Designing a nanobody against an anti-sigma factor antagonist

An arginine stands out at this binding site, a long, positively charged side chain on a mostly helical surface rich in glycine and hydrophobic residues. The target is an anti-sigma factor antagonist from an Armatimonadota bacterium, and the binder is a nanobody. All structures and outcomes here are computed predictions, not assay measurements.

Target sequence: MNFSVETYRLENGMPVVKLGGEVDVYTTPKMKEQLASLIESGSQRIAVDLSEVNYFDSTALGALIGALRRVKEQEGSILVIGAQPRVRRVFEVTGLDGVFEMYESADQVSKL

Starting nanobody: QVQLQESGGGLVQAGGSLRLSCAASGSINDDAVMGWYRQAPGKEREFVAAIIDKILGNYADSVKGRFTISRDNAKNTVYLQMNSLKPEDTAVYYCAVLGFGDLGQIYWGQGTQVTVSS

The two are predicted to dock like this:
Amino acid sequence: MNFSVETYRLENGMPVVKLGGEVDVYTTPKMKEQLASLIESGSQRIAVDLSEVNYFDSTALGALIGALRRVKEQEGSILVIGAQPRVRRVFEVTGLDGVFEMYESADQVSKL
Amino acid sequence: QVQLQESGGGLVQAGGSLRLSCAASGSINDDAVMGWYRQAPGKEREFVAAIIDKILGNYADSVKGRFTISRDNAKNTVYLQMNSLKPEDTAVYYCAVLGFGDLGQIYWGQGTQVTVSS
Repeated sequence: MNFSVETYRLENGMPVVKLGGEVDVYTTPKMKEQLASLIESGSQRIAVDLSEVNYFDSTALGALIGALRRVKEQEGSILVIGAQPRVRRVFEVTGLDGVFEMYESADQVSKL
Repeated sequence: QVQLQESGGGLVQAGGSLRLSCAASGSINDDAVMGWYRQAPGKEREFVAAIIDKILGNYADSVKGRFTISRDNAKNTVYLQMNSLKPEDTAVYYCAVLGFGDLGQIYWGQGTQVTVSS
């Protein structure tokens, strides 16, 4: 399965980092680069779309936690879109499904 | 490799307080997730509270307002202050660390018993 990363904006202007495939120790740096770029350019609310992600481990989760810490310094948030059951379980086992704002679809986030 | 040692469990009357401690050995950075989980007899282990840095905390709904998690990064220690304890809080409490850079590894402590009598 091929890893992919794409950054775009929803109709309400919120940036989205959309990932596909496996997010692990080898591919997480690309996700981190996109998140860091958005944070450094002033984004306070960033959505991460995991709807096409089939593997997401603790390395990937750690990168999201780091991004969350950075946006929280400016009262921002990280929103997670479309986590499939196996991926959602990573958040549930760690209790972080209550820390990240979890949504099923980009449509839900575009109404914010 | 991370090793965890919990302390502070015991027997307490309903309405009372306990403070759990979990000291971690080995290299743990400030971005590591440290948390508390509990397992009552005949039930699955459940999330209680987690902290991602000394500032950010997350809590299970059943403990919000009563439990406070905190972290001393200099001592690599996480604490759980448990106030207004209820018999339903009776469980073995486990400390856990999710280490950055480890491929999905969660490090668990041995657990400490908390018993809340009515």

Numbering is sequential along each chain, not an antibody scheme. Initially, binder D31 (CDR1) and D53 (CDR2) form salt bridges with that arginine, R69, while framework Y37 and F47 meet target V93 to G95. Each mutant is made from, and compared with, the best nanobody so far, called the reference.

Q: How do I52R, L56R and G101R alter the way the binder recognises the target?

A: Predicted recognition worsens, and no reliable pose emerges. In CDR2, I52 had rested on target I65 and L96, and binder L56 on target L68; CDR3's G101 had grazed target T59. Bulky charges plausibly suit that hydrophobic patch poorly.

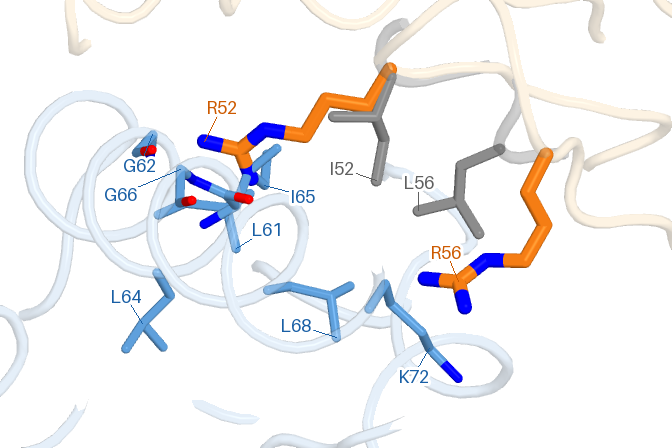
I52R and L56R on the earlier pose near target I65 and L68, with old side chains gray, new ones orange and target residues blue. The close-ups each come from a single predicted structure, whose polar contacts are dashed; a bond that most other predictions lack is treated as absent in the text.

Q: Are D53K and F100K likely to harm binding?

A: No, they are predicted to be neutral. The pose shifts: binder K53 lies against target S58 and T59, giving up the R69 salt bridge, while CDR3 position 100 still lacks a steady partner. New CDR2 contacts with target I65 and T94 may compensate. The reference stays.

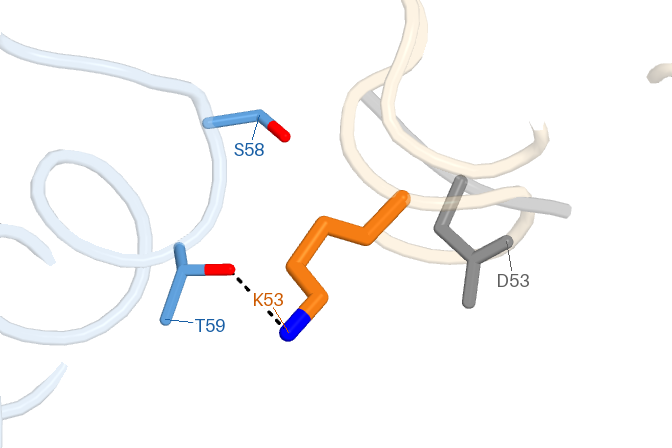
D53K near target S58 and T59, with the old binder laid onto the new pose.

Q: Should I expect G104L to leave binding intact, or change it?

A: Expect a change for the better. This CDR3 glycine only brushed target S58; leucine packs against it and adds a backbone hydrogen bond. The pose shifts, and binder F100 meets target L61. The added packing probably helps, and this mutant becomes the reference.

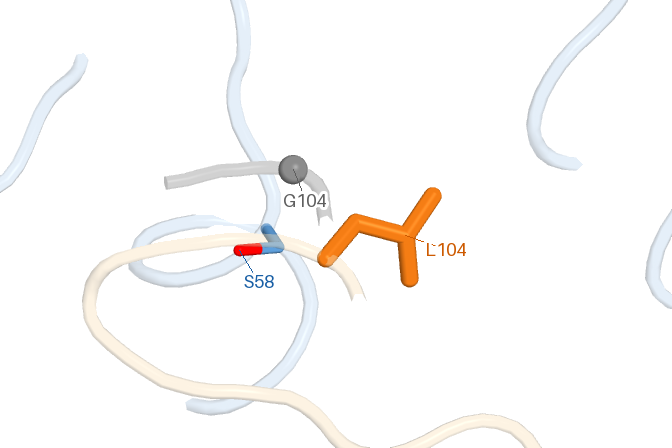
G104L beside target S58.

Q: I need a binder at least as good as the reference. Does I52V with L104S clear that bar?

A: No, it is predicted to fall short, with no dependable pose. Both side chains shrink, possibly costing position 52 its hold on target I65 and L96, and position 104 its packing against target S58.

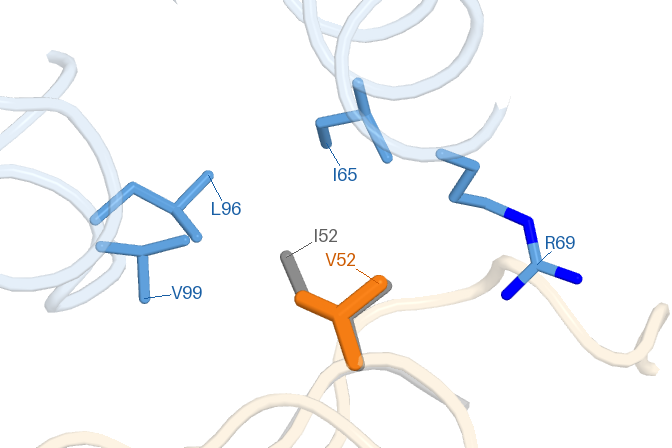
I52V near target I65, R69 and L96.

Q: How do D31N and D102P alter recognition?

A: Predicted recognition improves. Binder N31 trades the salt bridge to target R69 for a hydrogen bond and packs against target I65, a neighbour that may prefer an uncharged amide. In CDR3, P102 remains peripheral but could stiffen the loop. Binder V33 and L104 also reach target L96 and T94, respectively. Both mutations are kept.

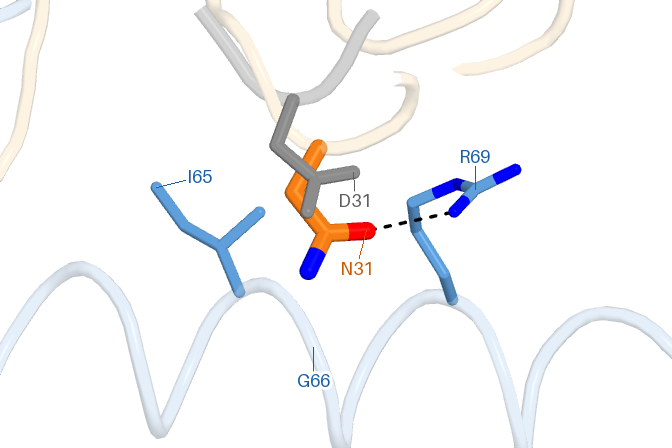
D31N beside target I65, G66 and R69.

Q: Are N31L and L104G likely to be harmful?

A: Yes, binding is predicted to suffer. Binder L31 cannot hydrogen-bond to target R69 as the amide did, and G104 gives up packing on target S58 and T94. Nearby CDR3 backbone bonds to target S58 and T59 also disappear.

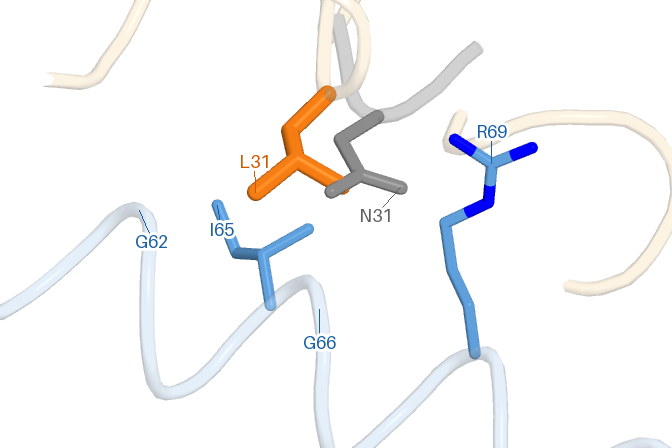
N31L near target G62, I65 and R69.

Q: Should I expect binding to stay intact with D53E and F100Y?

A: No, expect it to become much worse. The pose shifts, and binder E53 lacks the salt bridge to target R69. Binder F100 had covered target S58, L61, G62 and I65; tyrosine merely skims the serine. Either the longer acid or the added hydroxyl could be the misfit.

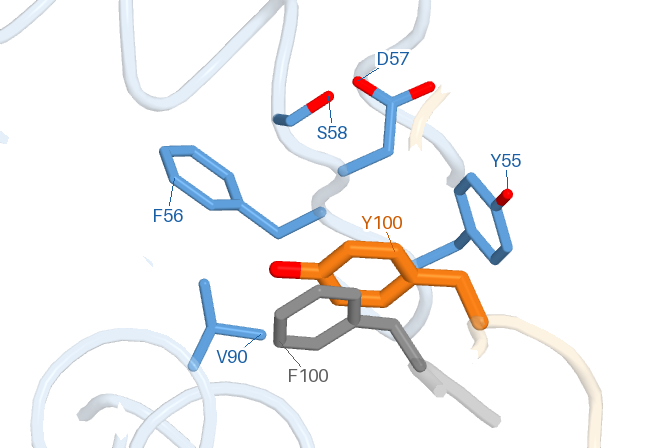
F100Y near target Y55 to S58, with the old binder laid onto the new pose.

Q: Does G101W with L104E at least match the reference?

A: No, it falls far short in the prediction and cannot be placed with confidence. Binder G101 had hydrogen-bonded through its backbone to target S58 and T59, an approach tryptophan may obstruct. Glutamate puts a charge where leucine had packed against target S58 and T94.

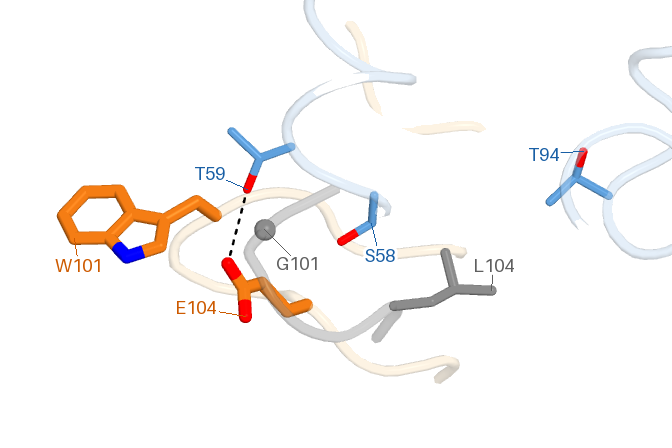
G101W and L104E near target S58, T59 and T94.

Q: What do I52W and P102T do to recognition?

A: Modelled recognition worsens sharply. Binder I52 had touched target I65, R69 and L96; tryptophan keeps only I65, suggesting it is too large. Binder T102 remains marginal, though losing proline may loosen CDR3.

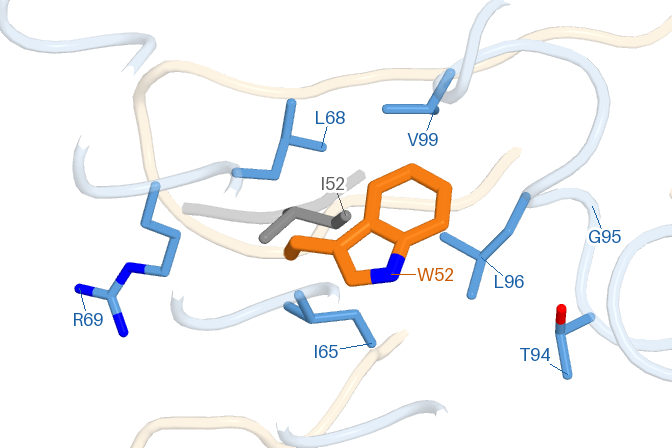
I52W among target I65, L68, R69 and L96.

Q: Are A50S and N58I likely to hurt binding?

A: Yes, harm is predicted. In CDR2, position 50 hardly reaches target T94 either way. Isoleucine at 58 meets target L96 but cannot replace asparagine's hydrogen bond to the target G95 backbone. The pose shifts, and binder N31 loses target I65 and R69.

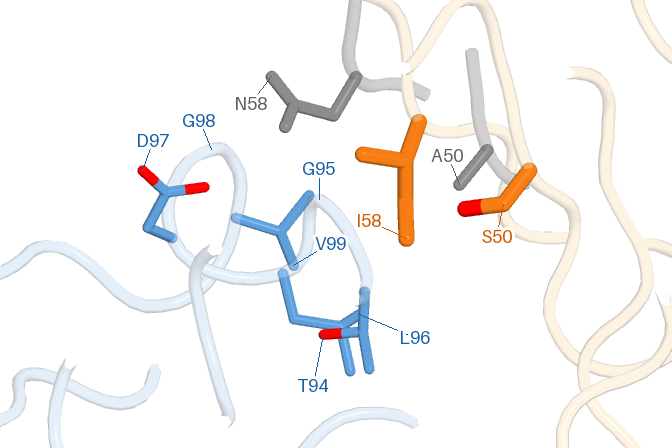
A50S and N58I near target T94 to V99.

Q: Would F100T and L103N leave binding intact, or change it?

A: They change predicted binding greatly for the worse, leaving no trustworthy pose. Threonine is probably too small to replace the ring lying over target L61, G62 and I65. Binder L103 had bonded to target S58 through its backbone, so its side chain's role is unclear.

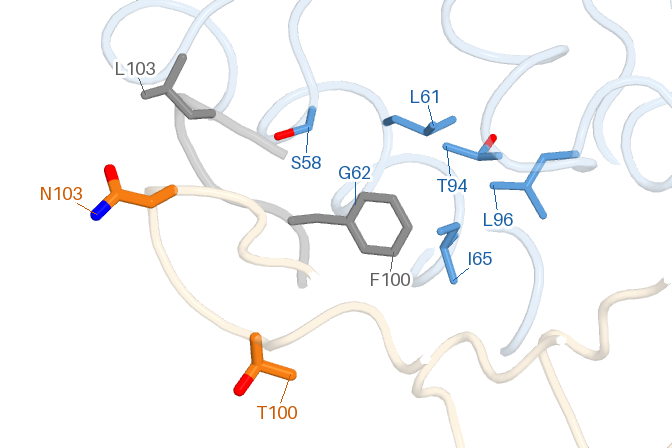
F100T and L103N on the earlier pose near target S58, L61 and I65.

Q: Is the mutant with L56I and N58S at least as good as the reference?

A: Yes, it is predicted to surpass it. Binder I56 still packs against target L68, K72 and V99, and the new serine preserves the hydrogen bond to target G95. Binder F100 gains target L96, while binder I55 loses target K72. Such similar contacts do not clearly explain the gain. Both mutations carry forward.

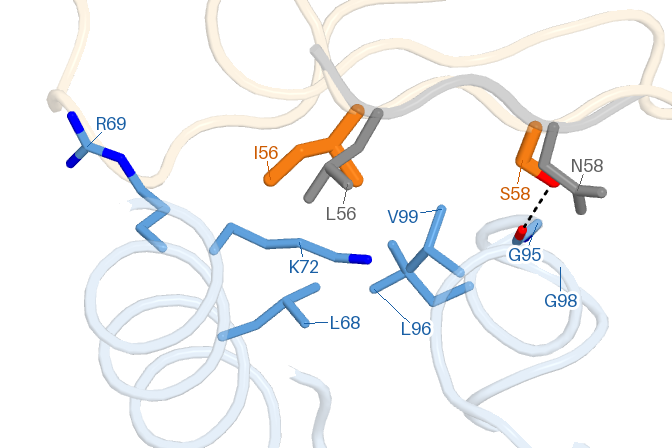
L56I and N58S near target L68, K72, G95 and V99.

Q: How does the binder mutation S58L affect recognition?

A: Predicted recognition worsens. Leucine reaches target L68 and V99 but forfeits the bond to the G95 backbone, and binder I52 and I56 lose some packing. A small polar group seems more useful here than hydrophobic bulk.

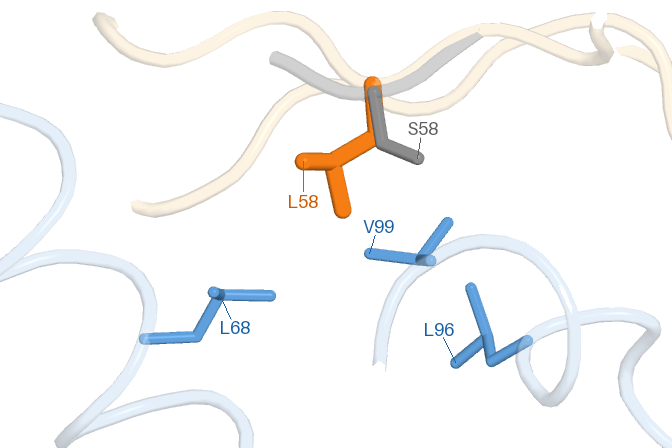
Binder S58L near target L68, L96 and V99, with the old binder laid onto the new pose.

Q: Are N31S and G101N likely to damage binding?

A: Yes, severely, according to the prediction. The shorter binder S31 loses the hydrogen bond to target R69, and binder N101 loses the backbone bonds to target S58 and T59. Neighbouring F100 also slips off target G62 and L96.

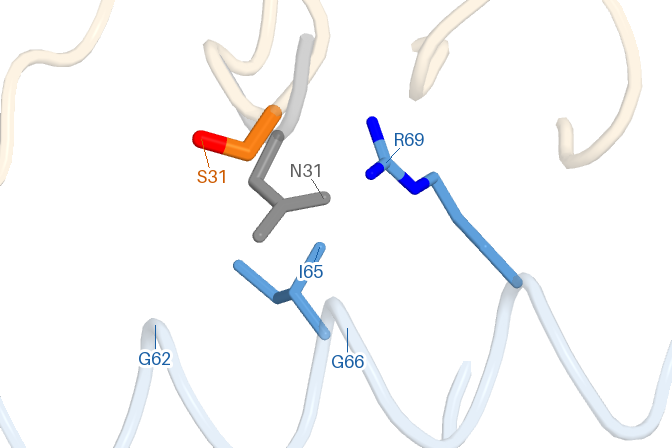
N31S near target G62, I65 and R69.

Q: Should I expect S58N and G101N to change binding?

A: Yes, expect a large change for the worse. Binder N58 keeps serine's contacts with target G95 and G98, whereas binder N101 has no stable contact. This points to the lost glycine, which may permit a backbone shape that asparagine disfavours, though G101N is not tested alone.

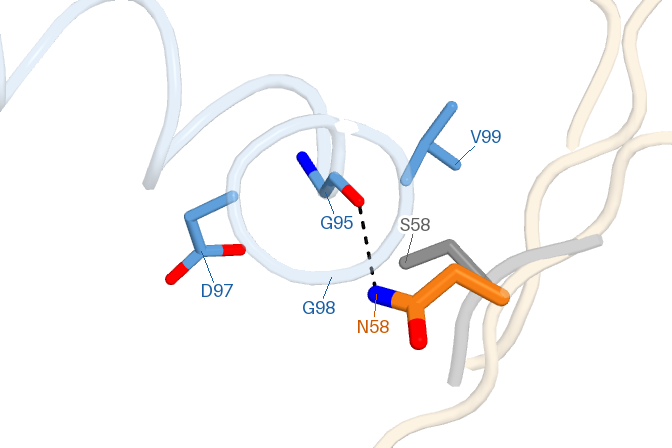
Binder S58N near target G95 and G98.

Q: With the reference as the bar, does D30E with G99Q clear it?

A: Yes, predicted binding surpasses it. In CDR1, D30 scarcely reached target R69; the longer glutamate packs against it and forms a salt bridge, a plausible source of the gain. CDR3's Q99 only brushes target S58. Binder N31 adds a bond to the target G62 backbone, while binder L104 loses its packing on target S58. Both mutations join the reference.

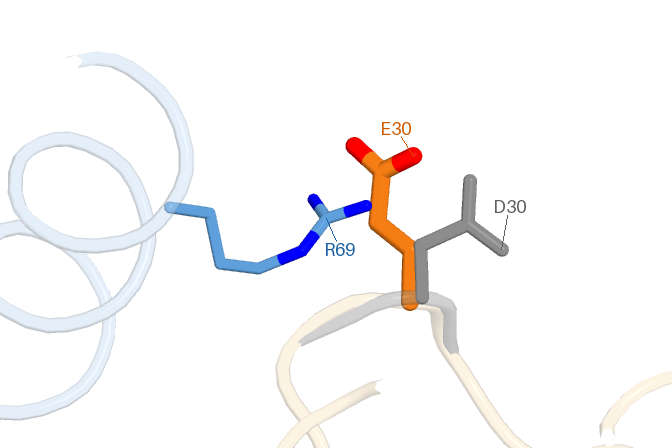
D30E beside target R69.

Q: How is recognition altered by I56L and F100L?

A: It is predicted to worsen greatly. Binder position 56 loses target R69, and position 100 loses target T94 and L96, although contacts form elsewhere. Both stay hydrophobic, so shape and reach appear to matter.

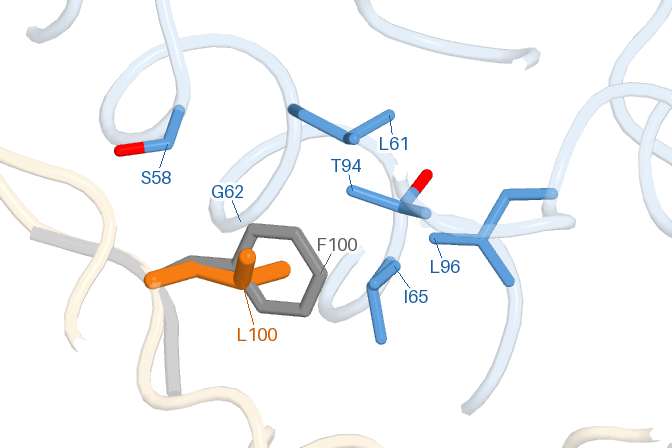
F100L among target L61, I65, T94 and L96.

Q: Are M34L, G57T and L103V likely to harm binding?

A: No, they are predicted to help, and all are kept. The contacts do not explain why. As before, binder position 34 (CDR1) has no steady partner, 57 (CDR2) skims target G98 and V99, and 103 (CDR3) grazes target S58.

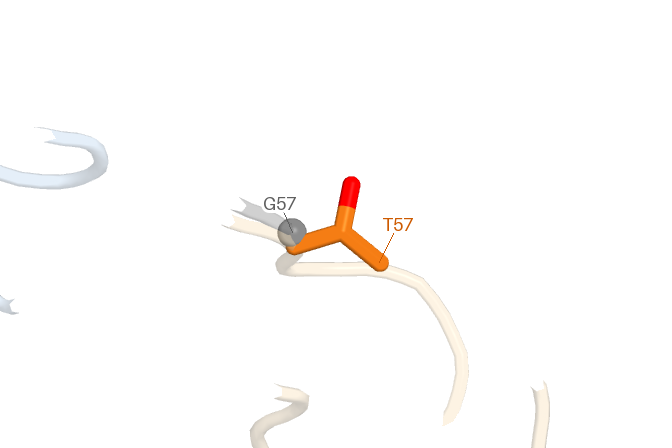
G57T, with no target residue close enough to be drawn.

This mutant is the best design overall, with a confidently modelled interface and far better predicted binding than the start. It carries D30E, D31N, M34L, L56I, G57T, N58S, G99Q, D102P, L103V and G104L.

Final nanobody: QVQLQESGGGLVQAGGSLRLSCAASGSINENAVLGWYRQAPGKEREFVAAIIDKIITSYADSVKGRFTISRDNAKNTVYLQMNSLKPEDTAVYYCAVLQFGPVLQIYWGQGTQVTVSS

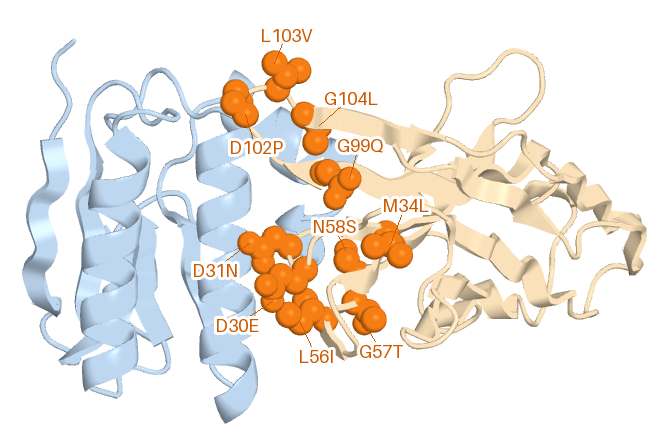
The final complex, with the target pale blue, the binder pale orange and side chains that differ from the start as orange spheres.

The predictions favor surrounding target R69 with acids at binder positions 30 and 53 and an amide at 31. They favor isoleucines at 52 and 56 against the helix bearing target I65 and L68, phenylalanine at 100 over target L61 and G62, and a small hydrogen-bond donor at 58 facing target G95, with framework Y37 and F47 nearby. In CDR3, they favor leucine at 104 and glycine at 101, whose backbone meets target S58 and T59.

Because most mutations come in groups, these preferences are largely inferred. They suggest avoiding arginines on the hydrophobic patch, resizing binder positions 52 or 100, placing hydrophobic bulk at 58, and adding a side chain at 101.